# Tuning an antibody Fv against a bacterial RAMA domain protein

A lysine, long and positively charged, follows an aspartate and a glycine on a loop of the target, a bacterial RAMA domain-containing protein. The binder, an antibody Fv, is modelled against this loop and the neighbouring strands.

Target sequence: MAKKSKKFDLTHLVHAGYVKEGQPLYFVSDPSKTCVVTKHPSGEYKVSTDGKQLVTVHAFAQTCLGTEPPDHASKWLRTAENKTLYELWHAEEEESLAA

Starting design: VH: EVQLVQSGAEVKKPGSSVKVSCKASGGSFRYVAISWVRQAPGQGLEWMGGILVYVDTTNYAQKFQGRVTITADESTSTAYMELSSLRSEDTAVYYCARADLGTFIHDIWGQGTLVTVSS VL: NFMLTQPHSVSESPGKTVTISCTRSSGSISSNPVYWYQQRPGSAPTTVIYRDDKRPSGVPDRFSGSIDSSSNSASLTISGLKTEDEADYYCQSSGSVVGAGVFGGGTKLTVL

This is the structural model for those sequences.
Amino acid sequence: MAKKSKKFDLTHLVHAGYVKEGQPLYFVSDPSKTCVVTKHPSGEYKVSTDGKQLVTVHAFAQTCLGTEPPDHASKWLRTAENKTLYELWHAEEEESLAA
Amino acid sequence: EVQLVQSGAEVKKPGSSVKVSCKASGGSFRYVAISWVRQAPGQGLEWMGGILVYVDTTNYAQKFQGRVTITADESTSTAYMELSSLRSEDTAVYYCARADLGTFIHDIWGQGTLVTVSS
Amino acid sequence: NFMLTQPHSVSESPGKTVTISCTRSSGSISSNPVYWYQQRPGSAPTTVIYRDDKRPSGVPDRFSGSIDSSSNSASLTISGLKTEDEADYYCQSSGSVVGAGVFGGGTKLTVL
Repeated sequence: MAKKSKKFDLTHLVHAGYVKEGQPLYFVSDPSKTCVVTKHPSGEYKVSTDGKQLVTVHAFAQTCLGTEPPDHASKWLRTAENKTLYELWHAEEEESLAA
Repeated sequence: EVQLVQSGAEVKKPGSSVKVSCKASGGSFRYVAISWVRQAPGQGLEWMGGILVYVDTTNYAQKFQGRVTITADESTSTAYMELSSLRSEDTAVYYCARADLGTFIHDIWGQGTLVTVSS
Repeated sequence: NFMLTQPHSVSESPGKTVTISCTRSSGSISSNPVYWYQQRPGSAPTTVIYRDDKRPSGVPDRFSGSIDSSSNSASLTISGLKTEDEADYYCQSSGSVVGAGVFGGGTKLTVL
């Protein structure tokens, strides 16, 4: 079944309840590399390691890898329950197809 | 309101170990960090290490690497700091502090535990 | 790698304003968030400023924090001084959620 992909949007994931403000996210191969879902003054959500510098999911994944992410950046960050942002992003799509 | 209650004062001999507990009450112990800071008599504050409770991930100051072990038990809402191979220079008040990961505020401190190392 | 230098002591009269400096020896003061702690004699520290200039709930607005990039320093300013403000004050530069970072040597505030 082919479906047009939506772009990854952390703000949508927060508003849809898949992640929440203040939730830690971890680099998939090293949980000591942690960031926190943080609201930017613009109303968008980004991630931060210190509450002062806010960066995109892409930028944080790139920092953790030391290079441009080889796949979508959302595959490289996970929740404490071991769900990647990629999996959460696509969970809504799977529910829609099952309906 | 969240409070941190630490174990009581201890007197130890050089070469022994001490394990200080830090029990949280009145709040979630899941998305927090617990850090340990000590203060020798008449001296300032010195960070020793900390733990991200939910994922049990620790970080230690280089000075204490190999002598300090920090653990947490989510089921009892208690963090522990164990310091081994004690010396007289380790005589200090040991504090735990809690940080809320959502706000990055290190605003809740335990009352402190005096550890005296003497022969 | 770096030190945070604070004055050893400051004093001022009730109702007046005092500023406590915290100067970073190398690298930019802006690289890491700055925290300020108050410690009264015989008591545990309490946080009065987090992430440069923010107050935790319950801290009066007469406490303020600021950063001055030109002097490479942070400052804690306490206006309308009260006798209960007499304490030791520590700055900390910390970019870690577990509180890893450098502490200043502390400043004893006397309210005369």

Every structure and binding outcome here is computed rather than measured. Binder residues carry H: or L: for the heavy or light chain and are numbered sequentially along each; unprefixed residues belong to the target. Each variant modifies the working design, the best so far.

## Variant 1

Q: Would L:Asp52Tyr make the binder better?

A: Probably not; it looks worse. L:Asp52, in CDR-L2, forms a salt bridge with the target's Lys52, and with tyrosine no reliable complex is predicted. Losing the negative charge opposite the lysine is the likely cause. The aspartate stays.

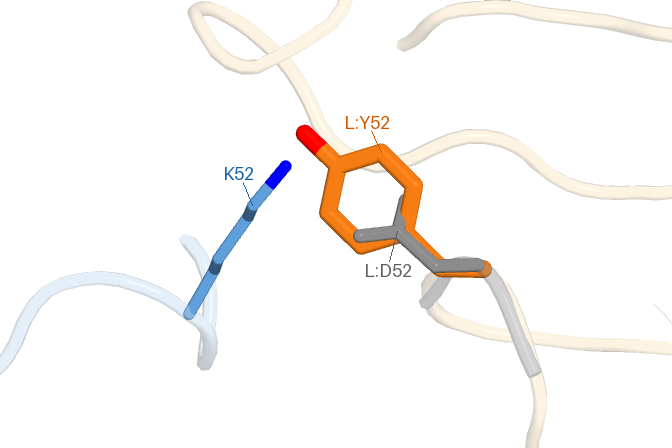
L:Asp52Tyr is overlaid on the earlier pose beside Lys52, with the old side chain gray, the new one orange and the target blue. Only one of the repeated predictions is pictured each time, with dashes for its possible hydrogen bonds; the discussion ignores those that don't recur across predictions.

## Variant 2

Q: Would H:Tyr31Phe + H:Gly102Ile hurt the binder's grip on the target?

A: No, it is predicted to improve it. In CDR-H1, H:Tyr31 rests on Pro24, while phenylalanine, lacking the hydroxyl, also reaches Lys20, Gly22 and Gln23. In CDR-H3, H:Gly102 only grazes Gly22 and Val36, whereas isoleucine meets Glu21. Nearby, H:Leu101 shifts from Pro24 to Gly22. This comparison cannot separate the edits, and both enter the working design.

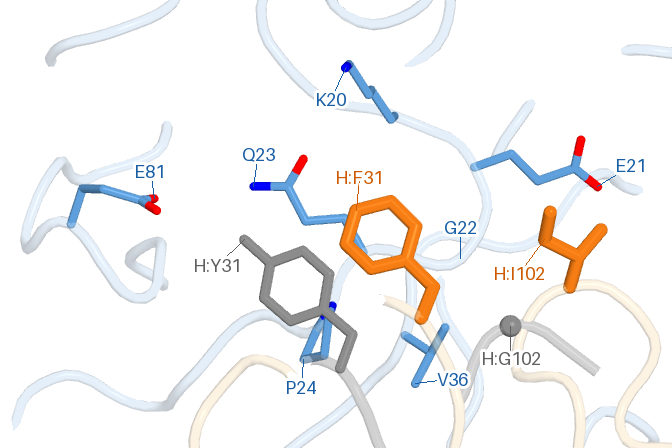
H:Tyr31Phe + H:Gly102Ile is shown with Lys20 through Pro24, Val36 and Glu81.

## Variant 3

Q: Does H:Phe31Tyr weaken or strengthen association with the target?

A: It weakens it sharply in the prediction. H:Phe31 lies against Lys20 and Gly22 through Pro24, and restoring the hydroxyl leaves no dependable pose. Tyrosine is tolerated in the starting design, so its polar tip may be awkward specifically in the arrangement adopted with H:Ile102. Phenylalanine stays.

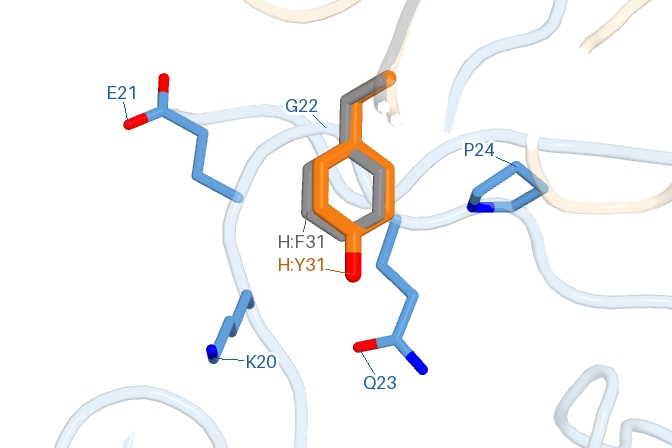
H:Phe31Tyr is overlaid on the earlier pose beside Lys20 through Pro24.

## Variant 4

Q: Can you tell me whether L:Asn32Arg + L:Ser94Arg affects binding?

A: It seems to: predicted binding weakens greatly. Both original residues, in CDR-L1 and CDR-L3, just brush Asp50. Arginines might seem good partners for that acid, yet the binder's placement becomes uncertain. Their bulk, or repulsion from Lys52, could be responsible. Neither is kept.

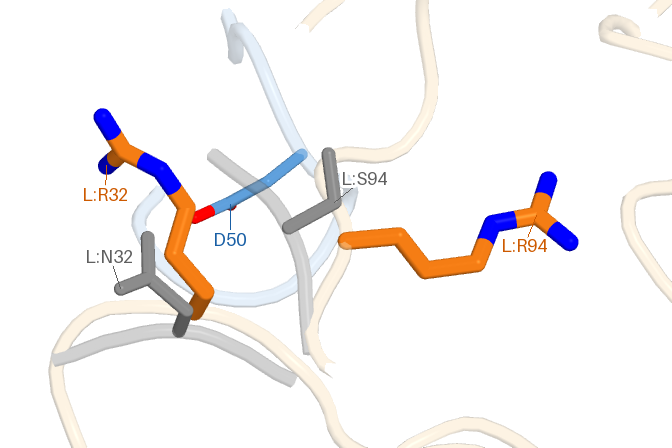
L:Asn32Arg + L:Ser94Arg is overlaid on the earlier pose near Asp50.

## Variant 5

Q: Would H:Asn59Thr + L:Pro33Ala + L:Arg51Ile make the binder better?

A: Probably, yes. L:Ala33 retains proline's contacts with Asp50 and Lys52 and adds a backbone hydrogen bond to Asp50, plausibly because alanine has the amide hydrogen that proline lacks. L:Ile51 gives up arginine's hydrogen bond to the Gly51 backbone but lies against both Gly51 and Lys52.

Around them, backbone hydrogen bonds appear from L:Ser30 to Gln53 and from L:Asn32 to Lys52, and L:Asp52 settles against Lys52. Neither residue at H:59 makes lasting target contact. All three edits carry forward, their individual shares unknown.

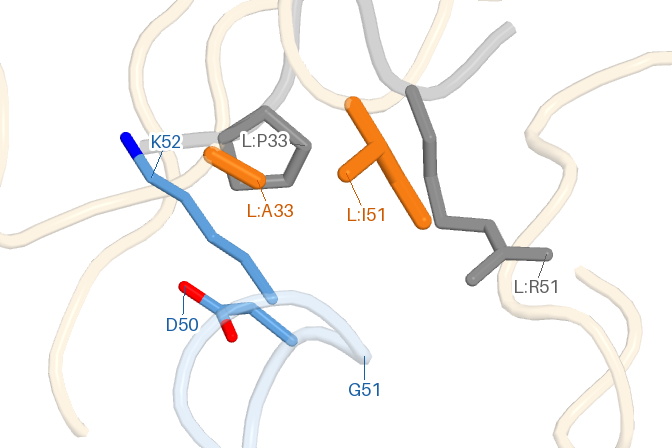
L:Pro33Ala + L:Arg51Ile is shown with Asp50, Gly51 and Lys52.

## Variant 6

Q: Would L:Gly95His hurt the binder's grip?

A: No, predicted binding holds about steady. The CDR-L3 glycine skims Thr49, while histidine finds no consistent partner. L:Val97 gains a backbone-to-backbone hydrogen bond with Thr49, but H:Leu101 leaves Val36, H:Phe104 leaves Thr49, and L:Ala33 loses its bond to Asp50. These changes may offset each other. The working design keeps glycine.

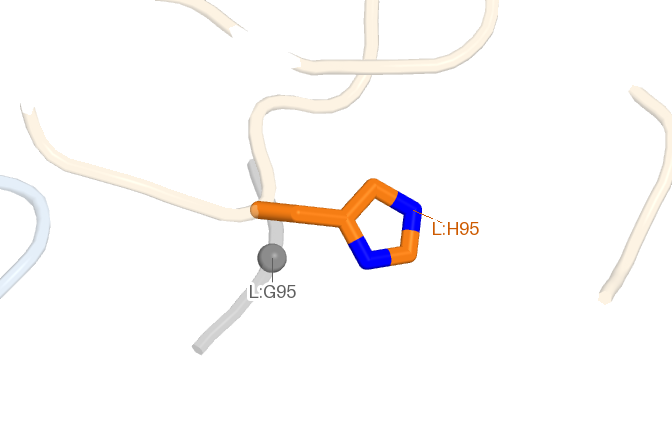
L:Gly95His is shown with no target residue near enough to draw.

## Variant 7

Q: Does H:Phe31Asp + H:Phe104Arg weaken or strengthen the association?

A: It is predicted to weaken it severely. H:Phe31 covers Lys20, Gly22 and Gln23, while H:Phe104, in CDR-H3, covers Val36 and Thr49 through Gly51. With both rings replaced, no credible complex emerges. Charged groups are costly to bury and probably substitute poorly for this packing. Both edits are dropped.

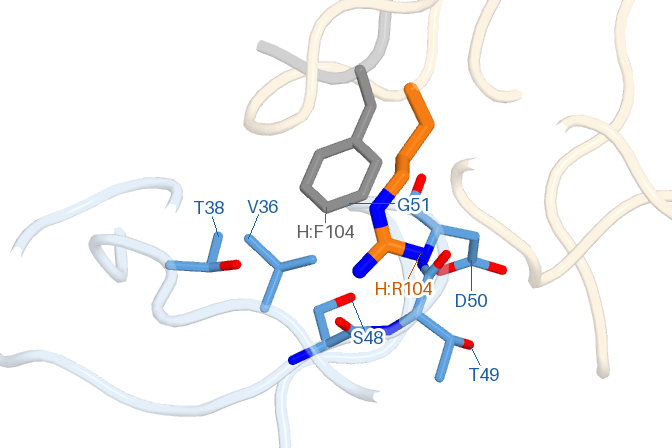
H:Phe104Arg is overlaid on the earlier pose among Val36, Thr38 and Ser48 through Gly51.

## Variant 8

Q: Does H:Phe31Leu + H:Phe104Val + L:Ile51Gln affect how the binder binds?

A: It seems to: modelled binding falls steeply, with no settled pose. Leucine and valine are nonpolar but may not fill the space the rings occupy near Gly22 and Val36. Glutamine also puts a polar group where isoleucine meets Gly51 and Lys52. Any of these could matter, and none is kept.

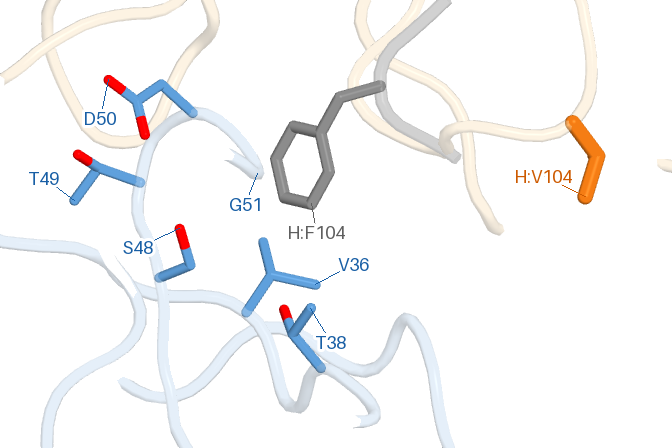
H:Phe104Val is overlaid on the earlier pose among Val36, Thr38 and Ser48 through Gly51.

## Variant 9

Q: Would H:Thr57Phe make the binder better?

A: Probably not; it looks far worse. In the working design, this CDR-H2 threonine hydrogen-bonds to Tyr26. Phenylalanine removes the hydroxyl and adds bulk, either of which could explain why the binder is no longer reliably placed. Threonine stays.

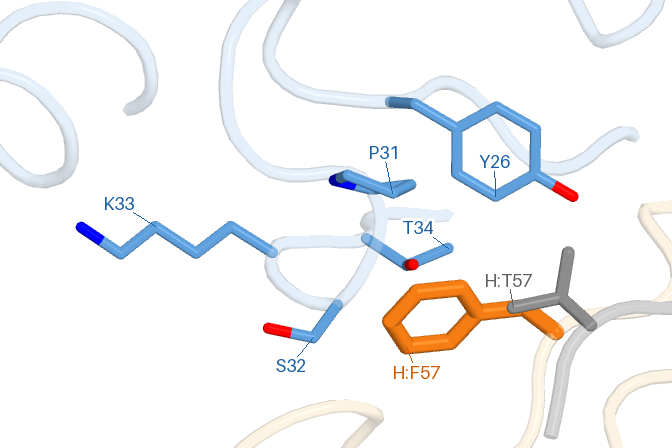
H:Thr57Phe is overlaid on the earlier pose near Tyr26 and Pro31 through Thr34.

## Variant 10

Q: Would H:Ile102Gly hurt the binder's grip?

A: No, it is expected to improve it greatly. Isoleucine's contact with Glu21 gives way to glycine's faint touch on Gly22 and Val36. Meanwhile, H:Phe31 trades Lys20, Gly22 and Gln23 for Ala80, H:Leu52 gains Ser32, and H:Tyr54 gains Tyr26. Removing the side chain apparently lets the heavy chain seat better on the strands, which suggests that isoleucine is not the source of variant 2's gain. Glycine returns to the working design.

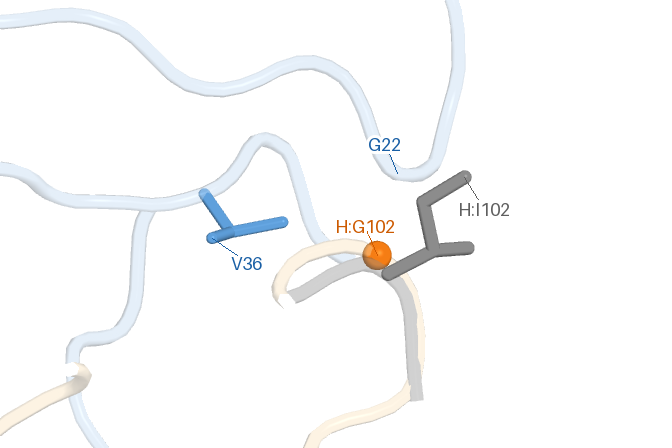
H:Ile102Gly is shown near Gly22 and Val36, with the old binder overlaid on the new pose.

## Variant 11

Q: Does L:Asn32Gln weaken or strengthen the association?

A: It strengthens it, according to the prediction. Glutamine, an amide one methylene longer, preserves the backbone hydrogen bond to Lys52. L:Ile29 gains its own backbone bond to that lysine, while L:Ala33 stops touching it. A subtle adjustment of CDR-L1 may explain the benefit, since the new side chain has no evident contact of its own. The edit is kept.

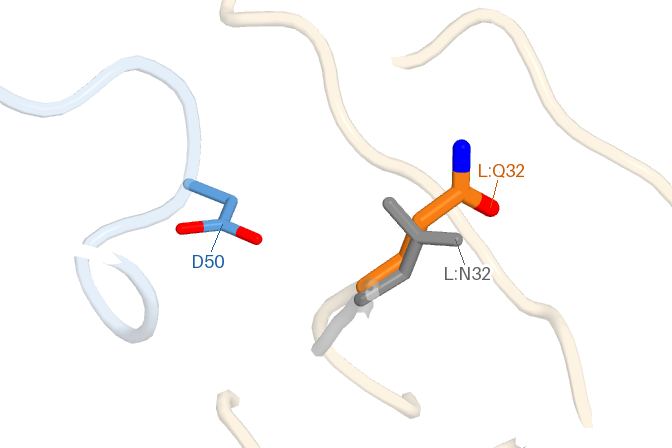
L:Asn32Gln is shown beside Asp50.

## Variant 12

Q: Can you tell me whether H:Leu52Phe + H:Tyr54Phe + H:Phe104Ile affects binding?

A: It seems to: computed binding is much weaker, and the pose becomes uncertain. H:Leu52 fits against Ser32 and Thr34, where a ring may be crowded. H:Tyr54 touches Pro24, Tyr26, Thr34 and Ala80, and its hydrogen bond to Thr34 probably needs the hydroxyl. Branched isoleucine may poorly mimic flat H:Phe104 against Val36 and Ser48 through Gly51. The effects cannot be separated, and all three edits are dropped.

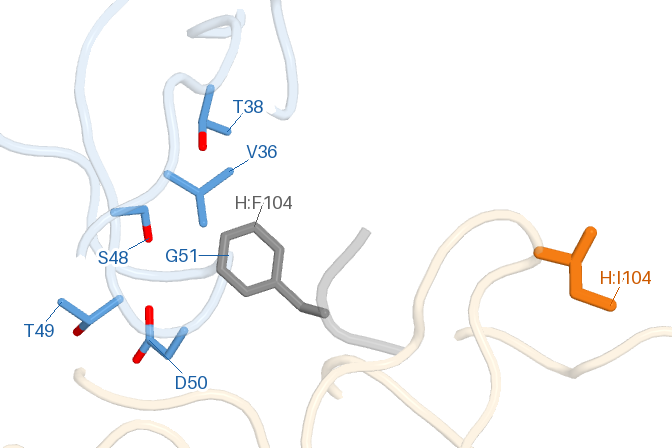
H:Phe104Ile is overlaid on the earlier pose among Val36, Thr38 and Ser48 through Gly51.

## Variant 13

Q: Would H:Gly102Ala make the binder better?

A: Probably not; it looks far worse. Adding just a methyl near Gly22 and Val36 leaves no trustworthy pose. Size alone is an incomplete explanation, because earlier designs accommodate isoleucine in a different arrangement. The present fit may need glycine's close approach or its backbone freedom. Glycine stays.

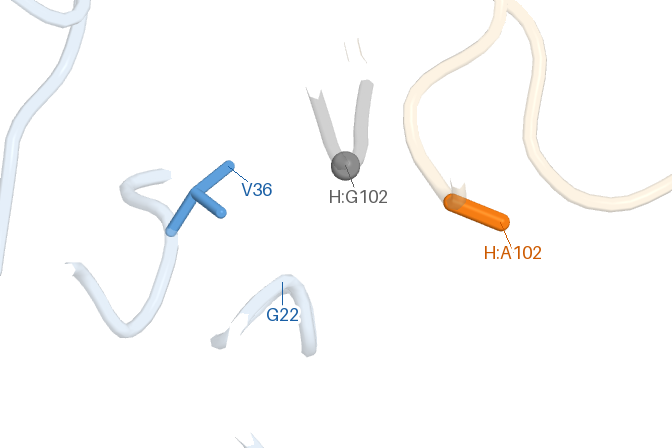
H:Gly102Ala is overlaid on the earlier pose beside Gly22 and Val36.

## Variant 14

Q: Would H:Thr57Trp hurt the binder's grip?

A: Yes, it is predicted to weaken binding greatly. H:Thr57 now nestles against Pro31 and Ser32, and tryptophan yields no convincing complex. Together with variant 9, this suggests little room for an aromatic ring beside that loop. The working design is unchanged.

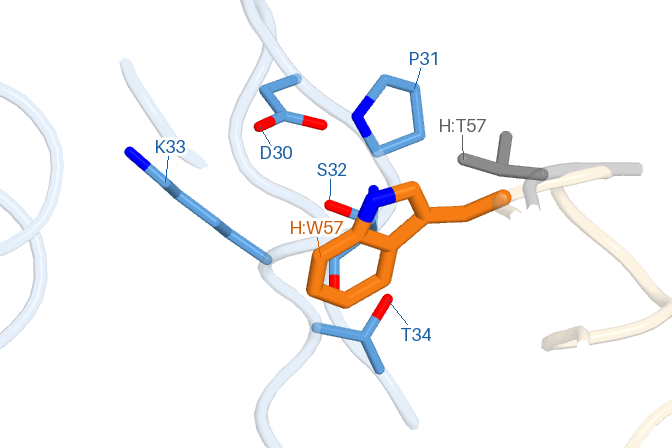
H:Thr57Trp is overlaid on the earlier pose near Asp30 through Thr34.

## Variant 15

Q: Does H:Gly102Ile + H:Phe104His + L:Val97Thr weaken or strengthen the association?

A: It weakens it drastically in the model, leaving the pose unresolved. Isoleucine reverses variant 10, and histidine offers Val36 and the Asp50 loop a smaller, more polar ring. Threonine adds a hydroxyl where L:Val97 touches Thr34 and Thr49. The first edit might suffice to explain the loss, so little follows about the others. None is kept.

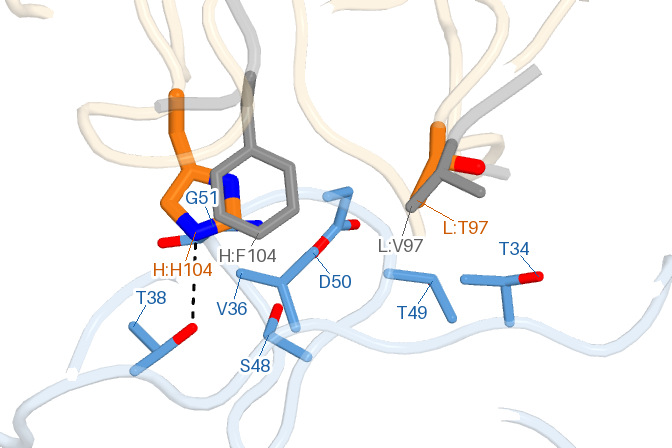
H:Phe104His + L:Val97Thr is overlaid on the earlier pose near Thr34, Val36, Thr38 and Ser48 through Gly51.

## Variant 16

Q: Does H:Phe104Leu + L:Ser30Glu + L:Val97Ser affect how the binder binds?

A: It seems to: predicted binding weakens greatly, and no clear pose remains. Leucine lacks the aromatic face that meets Val36 and Ser48 through Gly51, while serine offers Thr34 and Thr49 less nonpolar surface than valine. L:Ser30 bonds to Lys52 and Gln53 through its backbone, so an acidic side chain need not help. No single cause is isolated, and the edits are dropped.

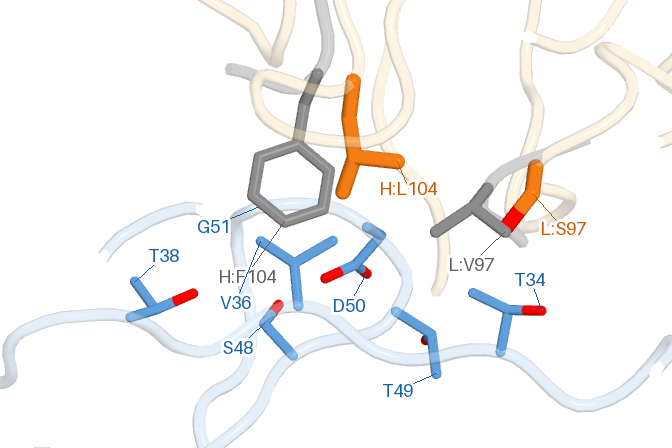
H:Phe104Leu + L:Val97Ser is overlaid on the earlier pose near Thr34, Val36, Thr38 and Ser48 through Gly51.

## What the target wants

Variant 11 is the best overall and is predicted to bind far better than the start. It carries H:Tyr31Phe + H:Asn59Thr + L:Asn32Gln + L:Pro33Ala + L:Arg51Ile.

Final design: VH: EVQLVQSGAEVKKPGSSVKVSCKASGGSFRFVAISWVRQAPGQGLEWMGGILVYVDTTTYAQKFQGRVTITADESTSTAYMELSSLRSEDTAVYYCARADLGTFIHDIWGQGTLVTVSS VL: NFMLTQPHSVSESPGKTVTISCTRSSGSISSQAVYWYQQRPGSAPTTVIYIDDKRPSGVPDRFSGSIDSSSNSASLTISGLKTEDEADYYCQSSGSVVGAGVFGGGTKLTVL

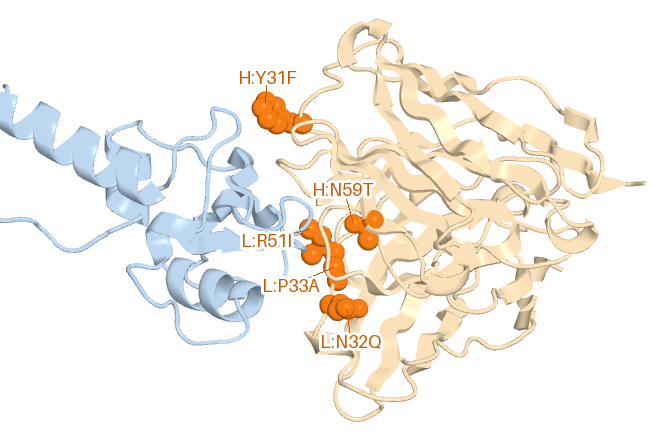
The final complex shows the target in pale blue, the binder in pale orange and side chains that differ from the start as orange spheres.

Along the Thr49 to Gln53 loop, the predictions favor backbone hydrogen bonds from L:Ile29, L:Ser30, L:Gln32, L:Ala33, L:Gly95 and L:Val97, with acidic L:Asp52 and nonpolar L:Ile51 beside Lys52.

Across the strands, they favor aromatic rings: H:Phe31 on Pro24 and nearby Ala80, H:Tyr54 on Tyr26 and Thr34, and H:Phe104 between Val36 and the loop. Every replacement of H:Phe104 fares badly, though always alongside other edits. Aliphatic H:Leu52, H:Val55 and H:Leu101 complete the packing, with compact threonine at H:57 and glycine at H:102.

The predictions argue against a side chain at H:102, a large ring at H:57, paired arginines near Asp50, and giving up the salt bridge to Lys52.